A tryptophan on one strand of the Rep protein from Escherichia coli marks the site that this nanobody faces, among other aromatic and aliphatic side chains.

The target, possibly a single domain of the protein: LAENPTARWLFLTLTVKNPPVGELRETLKQMNAAWERLTNRKEFAPVLGWLRSTEITYGNVLGGCHPHFHVVLWVPSSWF

The starting nanobody: QVQLVESGGGLVQPGGSLRLSCAASGFTSDDYVMAWFRQAPGKEREGVSWLSWSDGSTTYVDSVKDRFTISRHNANNTVYLQMNMLKPEDTAIYYCAAIVPDRRRPRGGLKTYWGQGTQVTVSS

Computed backbone of the complex, before any changes:
């Protein structure tokens, strides 16, 4: 009997407080670094695969921006 | 082998609607995600919407929430993208994608299959 006879898909959205547009590049660097730290944690080790997509939306007031990571995760059912 | 065929693209005025279809075949299980991506000229391909085939759950990028709806027809293995309130910024080639476990990898991983794309143009 396999330890992971079933697995599930999860959709995850990660975002931060809206930075000013001029800080977007640094904010994305910090988000990438945080993602790297997350994927290196022991709790992440059972994840069977993931794909990440970046979306940036812009506010219509004050010129802010709203970066998101959208992640598809393939995880064993026991991860919950 | 997984094959994906998109249809339904075209020219539409701002505020209009289009429905894209993706006929999928070649799956051996329900363990996959169907997705729509799009690529505007000069830009990287970006995600739009995802649907888990096994339980029907969905998600969307924020720029299309409340305007686009991903759905499926189980009997035909077909995924749809209903696009309402279209804007010029939605102009792109739209790709159907299937994200499946990569069974050739002993430690897992994902593989993506791509359709050939269908052009959506939103212009007056």
């Amino acid at each position: 009997l396999a330890e992971n006879p079933t697995a599930r898909w999860l959709f995850l959205t990660l975002t931060v407080k809206n930075p000013p547009v001029g800080e977007l590049r640094e904010t994305l660097k910090q988000m990438n670094a945080a993602w790297e730290r997350l994927t290196n944690r022991k709790e992440f080790a059972p994840v069977l695969g993931w794909l990440r997509s970046t979306e940036i939306t812009y506010g219509n007031v004050l010129g802010g921006c709203h970066p998101h990571f959208h992640v598809v995760l393939w995880v064993p059912s026991s991860w919950f | 082998q997984v094959q994906l065929v998109e249809s339904g693209g075209g020219l539409v005025q701002p505020g209009g609607s289009l429905r894209l279809s993706c006929a999928a075949s070649g799956f051996t299980s329900d363990d996959y995600v169907m997705a729509w991506f799009r690529q505007a000229p000069g830009k990287e391909r970006e995600g739009v919407s995802w649907l888990s085939w096994s339980d029907g759950s969905t998600t969307y990028v924020d720029s299309v929430k409340d305007r686009f709806t991903i759905s499926r027809h189980n009997a035909n293995n077909t995924v749809y993208l209903q696009m309402n309130m279209l804007k010029p910024e939605d102009t792109a080639i739209y790709y159907c994608a299937a994200i499946v476990p990569d069974r050739r990898r002993p430690r897992g991983g994902l593989k993506t299959y791509w359709g050939q794309g269908t052009q959506v143009t939103v212009s007056s």

Every structure and every verdict on binding here comes from prediction, with nothing measured. Numbering runs sequentially along each chain rather than by an antibody scheme. Mutations are always in the nanobody, and each design is built on and compared with the working design, the best so far.

What follows from glutamate in place of Asp31, which lies against target Trp74, and valine in place of Thr58, which grazes target Phe11? The design scores level with the start, which remains the working design. Both contacts persist, suggesting some tolerance for conservative changes here.

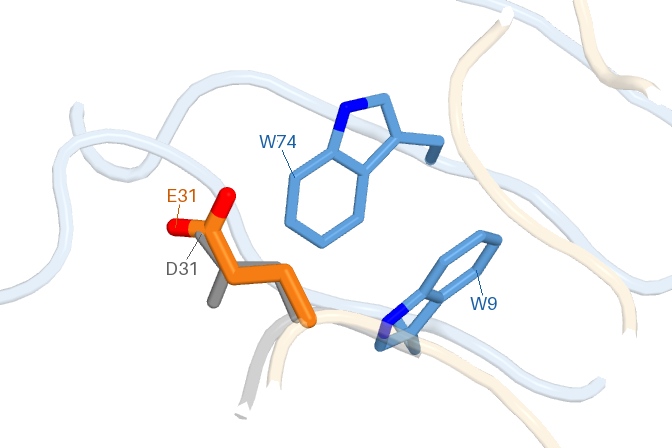
Glutamate in place of Asp31 near target Trp9 and Trp74, with the old side chain gray, the new one orange and target residues blue. Only one of the repeated predictions is pictured each time, with dashes for its possible hydrogen bonds; the description keeps to bonds found in a majority of the models.

How about tryptophan in place of Asp55, which has no steady partner, and leucine in place of Ile99, which rests on target Leu51? Predicted affinity is far lower, and no reliable binding arrangement emerges. Either the added bulk in CDR2 or the shifted branch point in CDR3 could be responsible.

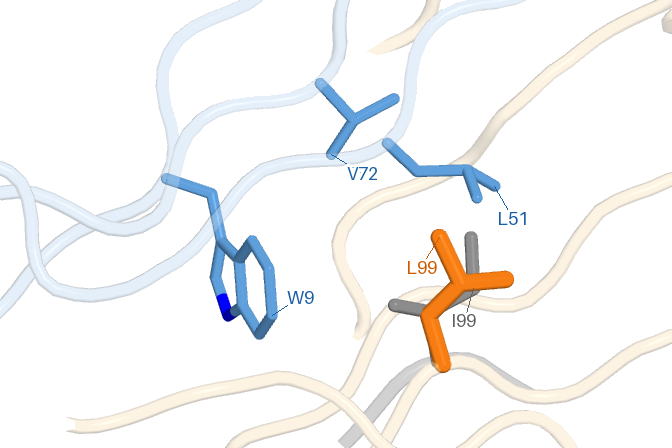
Leucine in place of Ile99, beside target Trp9, Leu51 and Val72.

Val33 sits against target Trp9 and Phe11, while Leu110 nestles among target Trp9, Gly49, Trp50, Leu51 and Trp74. What happens with phenylalanine in place of Val33 and tyrosine in place of Leu110? The design comes out far behind in the prediction. Its placement is uncertain, perhaps because rings overcrowd these closely fitted spots.

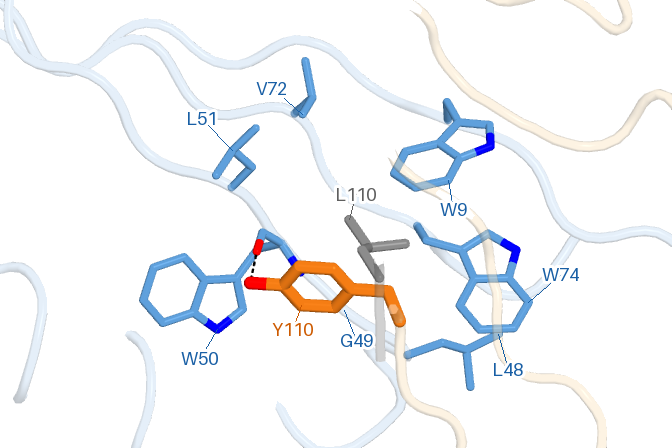
Tyrosine in place of Leu110, among target Trp9, Trp50, Leu51 and Trp74.

Gly109 makes a backbone-to-backbone hydrogen bond with target Leu48. What of aspartate in place of Gly109, with phenylalanine in place of the unengaged Asp55? This scores below the working design. Phe55 reaches target Arg8, but Asp109 loses the hydrogen bond, possibly because the loop needs glycine's flexibility.

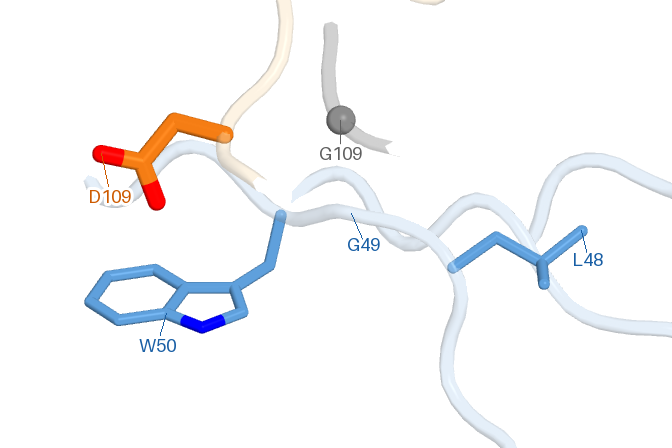
Aspartate in place of Gly109, beside target Leu48, Gly49 and Trp50.

Tyr32 only brushes target Trp9, whereas Pro101 presses on target Trp9 and Trp74. How do methionine in place of Tyr32 and tryptophan in place of Pro101 fare? Predicted affinity is lower. Met32 remains marginal, Trp101 trades target Trp9 for Leu48, and the hydrogen bond from framework Gly47 to target Ser53 disappears. The large ring may nudge the nanobody out of position.

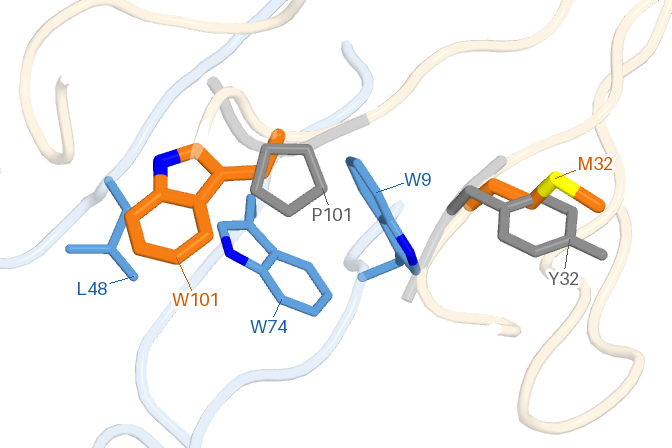
Tryptophan in place of Pro101 and methionine in place of Tyr32, with target Trp9, Leu48 and Trp74.

The nanobody's Trp50 covers target Phe11, Ser53, His70 and Val72. What comes of asparagine in place of Trp50, plus threonine in place of the well-enclosed Leu110? The design scores far below the working design and has no dependable docking position. Smaller, polar side chains probably leave two hydrophobic patches poorly covered.

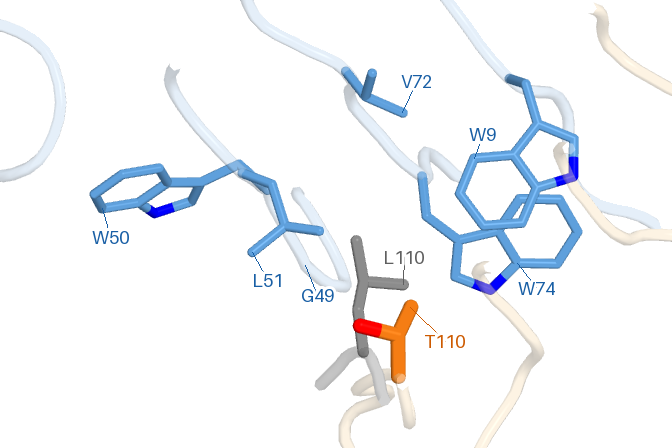
Threonine in place of Leu110, overlaid on the earlier pose, near target Trp9, Leu51 and Trp74.

Both Pro101 and Leu110 contact target Trp9 and Trp74. What if there is tryptophan in place of Pro101 and methionine in place of Leu110? Predicted affinity is far lower, with no trustworthy arrangement. Trp101 cost less when paired with Met32, hinting that a flexible chain cannot stand in for leucine's branched shape.

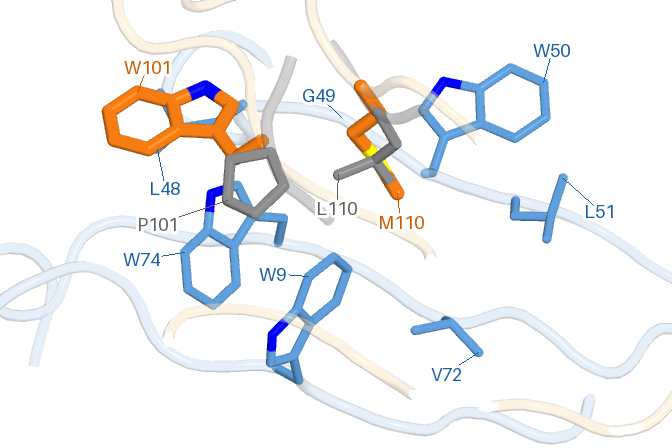
Methionine in place of Leu110 and tryptophan in place of Pro101, with target Trp9, Leu48 and Trp74.

What results from alanine in place of Tyr32, at the fringe of target Trp9, and phenylalanine in place of Leu110, tucked against that same ring? In the prediction, the design comes out far behind, its position unresolved. Every replacement of Leu110 has accompanied a large drop, suggesting a need for its exact shape, although none was made alone.

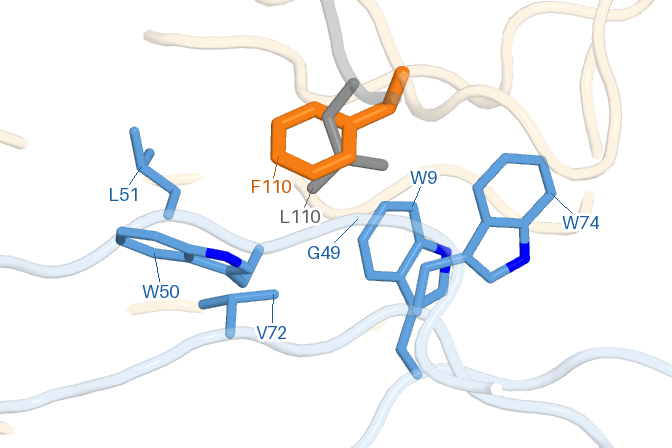
Phenylalanine in place of Leu110, among target Trp9, Trp50, Leu51 and Trp74.

And serine in place of the lightly engaged Tyr32, with proline in place of Gly109, the partner of target Leu48? This design scores below the working design and cannot be placed with confidence. Proline restricts the backbone and lacks an amide hydrogen, either of which could upset that pairing.

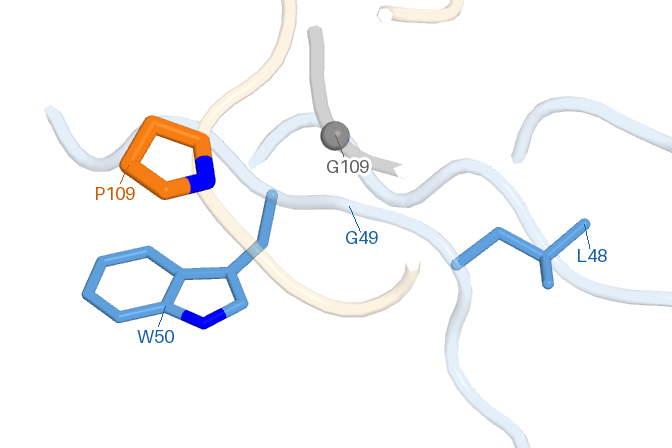
Proline in place of Gly109, overlaid on the earlier pose, beside target Leu48, Gly49 and Trp50.

Asp31 and Pro101 both lean on target Trp74. What is the effect of methionine in place of Asp31 and tyrosine in place of Pro101? Predicted affinity is far lower, and the binding geometry is uncertain. Like tryptophan, tyrosine may be too bulky at 101, though methionine could share the blame.

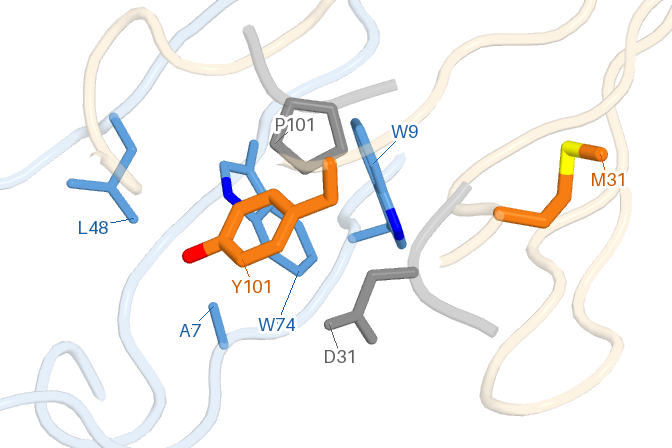
Tyrosine in place of Pro101 and methionine in place of Asp31, overlaid on the earlier pose, with target Trp9 and Trp74.

Ser29 has no steady target contact, and Tyr32 just skims target Trp9. How does threonine in place of Ser29 do alongside valine in place of Tyr32? The pair comes out ahead in the prediction and is carried into the working design. Contacts are unchanged and do not explain the gain; the two beta-branched residues might steady CDR1.

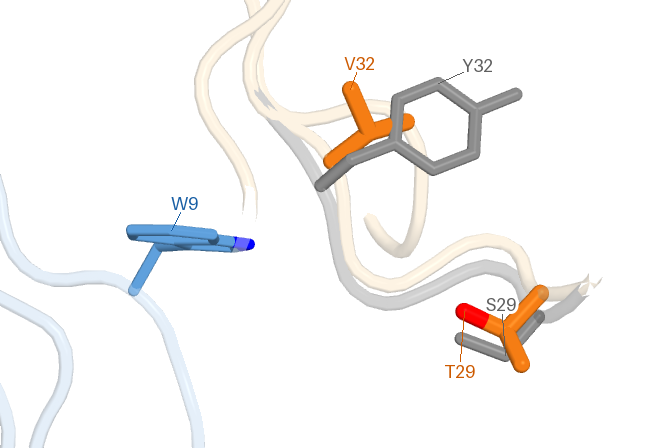
Valine in place of Tyr32 and threonine in place of Ser29, near target Trp9.

Val32 and Thr58 lightly touch target Trp9 and Phe11, respectively. What about tyrosine in place of Val32 and proline in place of Thr58? The result scores below the working design. Tyr32 stays peripheral, Pro58 has no steady contact, and the nanobody's Trp50 loses target Val72. Proline may distort CDR2, but the reversion could also matter.

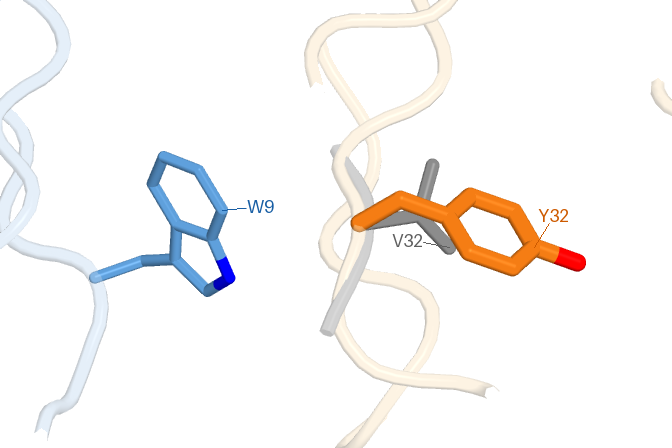
Tyrosine in place of Val32, near target Trp9.

What happens with asparagine in place of Asp31, on target Trp74, and isoleucine in place of Val33, on target Trp9 and Phe11? Predicted affinity is far lower, and no convincing complex forms in the model. Even one extra carbon may crowd position 33, or the charge at 31 may matter.

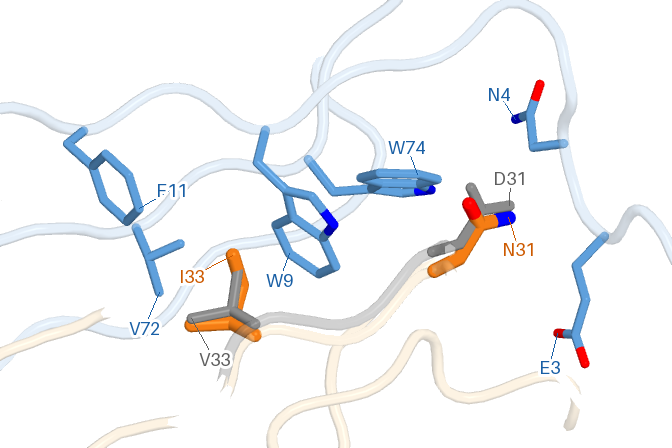
Isoleucine in place of Val33 and asparagine in place of Asp31, with target Glu3, Trp9, Phe11 and Trp74.

The nanobody's Leu51 grazes target Phe11, and Asp55 now grazes target Arg8. Where do phenylalanine in place of Leu51 and lysine in place of Asp55 lead? The design comes out behind in the prediction. Phe51 adds no firm contact, while Lys55 brings a positive charge near target Arg8, a likely repulsion.

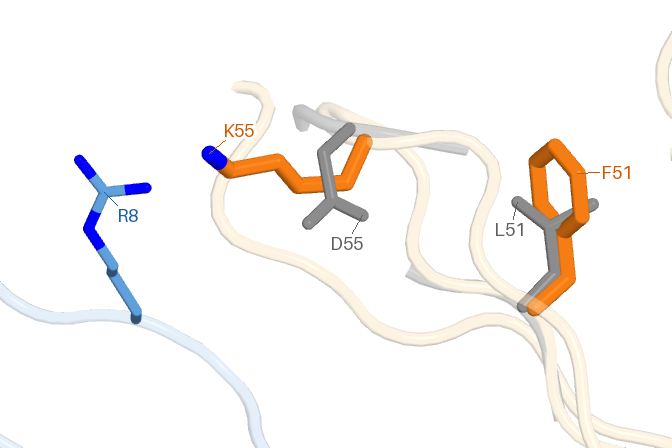
Lysine in place of Asp55 and phenylalanine in place of Leu51, with target Arg8.

Asp30 has no steady partner, and Thr112 brushes target Leu51. What of serine in place of Asp30 and valine in place of Thr112? Predicted affinity is higher, and both join the working design. Ser30 now brushes target Glu3, and Val112 keeps its light contact. Removing an acid near glutamate and a hydroxyl near leucine could each help.

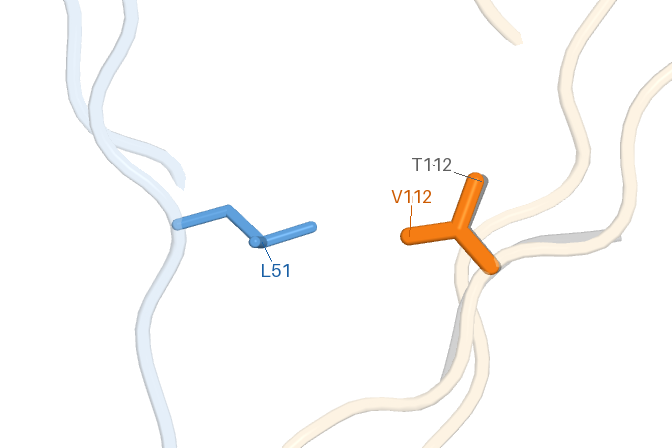
Valine in place of Thr112, beside target Leu51.

How does the design fare with serine in place of Thr29, which has no steady contact, and aspartate in place of Ser30, which skims target Glu3? It scores below the working design. Neither restored residue holds the target, and Ser52 loses target Trp9. Since Val32 and Val112 remain, at least one of the CDR1 residues just replaced appears useful itself.

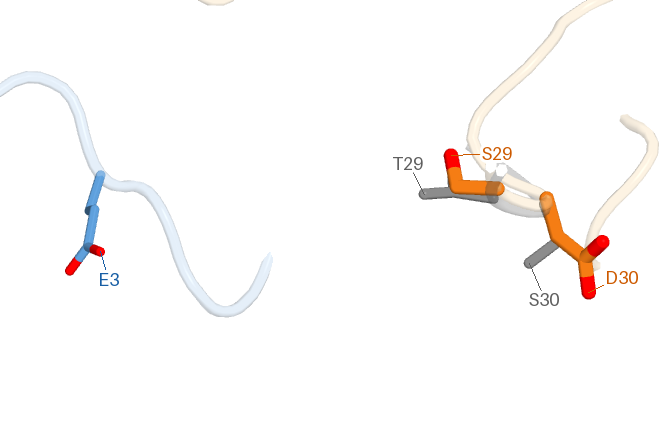
Aspartate in place of Ser30 and serine in place of Thr29, near target Glu3.

Asp55 and Gly108 lie just within reach of target Arg8 and Leu48, respectively. What follows from tryptophan in place of Asp55 and proline in place of Gly108? Predicted affinity is lower. Trp55 settles against target Arg8, while Pro108 stays marginal. The new contact may not repay a lost charge attraction or a stiffened CDR3.

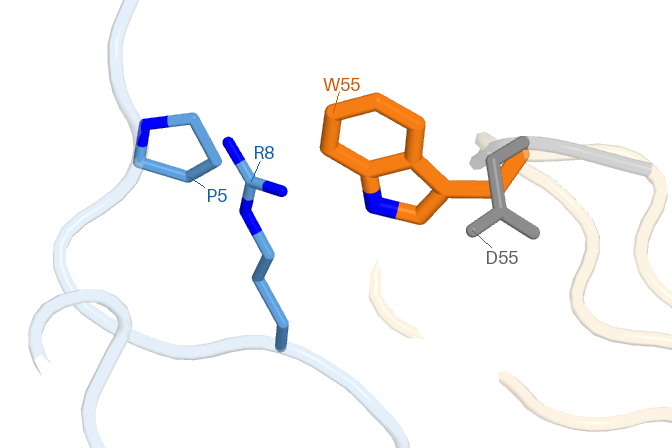
Tryptophan in place of Asp55, with target Pro5 and Arg8.

Ser52 rests on target Trp9, and Arg103 has no steady partner. What comes of glutamine in place of Ser52 and tyrosine in place of Arg103? The design comes out ahead in the prediction, and both are kept. Gln52 retains target Trp9, and Tyr103 brushes target Asn4 and Trp74. Thr29 and Ser30 gain hydrogen bonds to the backbone of target Ala2, and Ser30 meets target Leu1. Meanwhile the nanobody's Trp50 loses target Ser53 and Val72, and Asp62 sits less closely on target His68. A small shift toward the target's N-terminal loop may explain the gain.

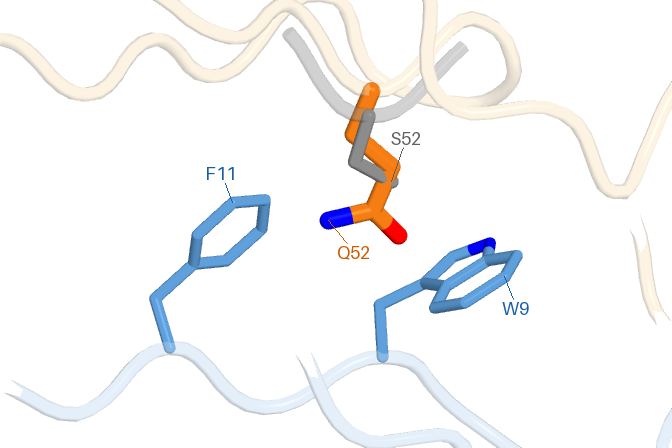
Glutamine in place of Ser52, beside target Trp9 and Phe11.

This design is the best overall. It carries Thr29, Ser30, Val32, Gln52, Tyr103 and Val112, has a confidently modelled interface, and scores far above the start.

Its sequence: QVQLVESGGGLVQPGGSLRLSCAASGFTTSDVVMAWFRQAPGKEREGVSWLQWSDGSTTYVDSVKDRFTISRHNANNTVYLQMNMLKPEDTAIYYCAAIVPDYRRPRGGLKVYWGQGTQVTVSS

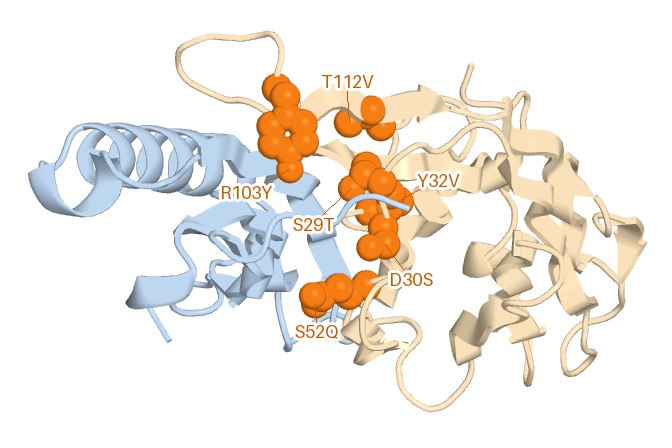
The whole final complex, with the target pale blue, the nanobody pale orange and side chains that differ from the start as orange spheres.

The predictions favor a closely fitted hydrophobic center over target Trp9, Phe11, Leu51 and Trp74. The nanobody supplies compact side chains at Val33, Ile99, Pro101 and Leu110, a broad ring at Trp50, and support from Gln52, Thr59 and Val112. Hydrogen bonds secure the edges: Gly109 to target Leu48, Gly47 to target Ser53, Asp62 and Ser63 to target Glu55, and CDR1 residues 28 to 31 to the target's N-terminal loop.

Favored designs have small, neutral, polar residues at 29 and 30, valine at 32, and an acid at 31 and 55. The predictions argue against enlarging 33 or 101, replacing Trp50, Leu110 or Gly109, introducing proline at 58 or 108, and putting positive charge beside target Arg8. Because the mutations came in pairs, each single-position preference remains an inference.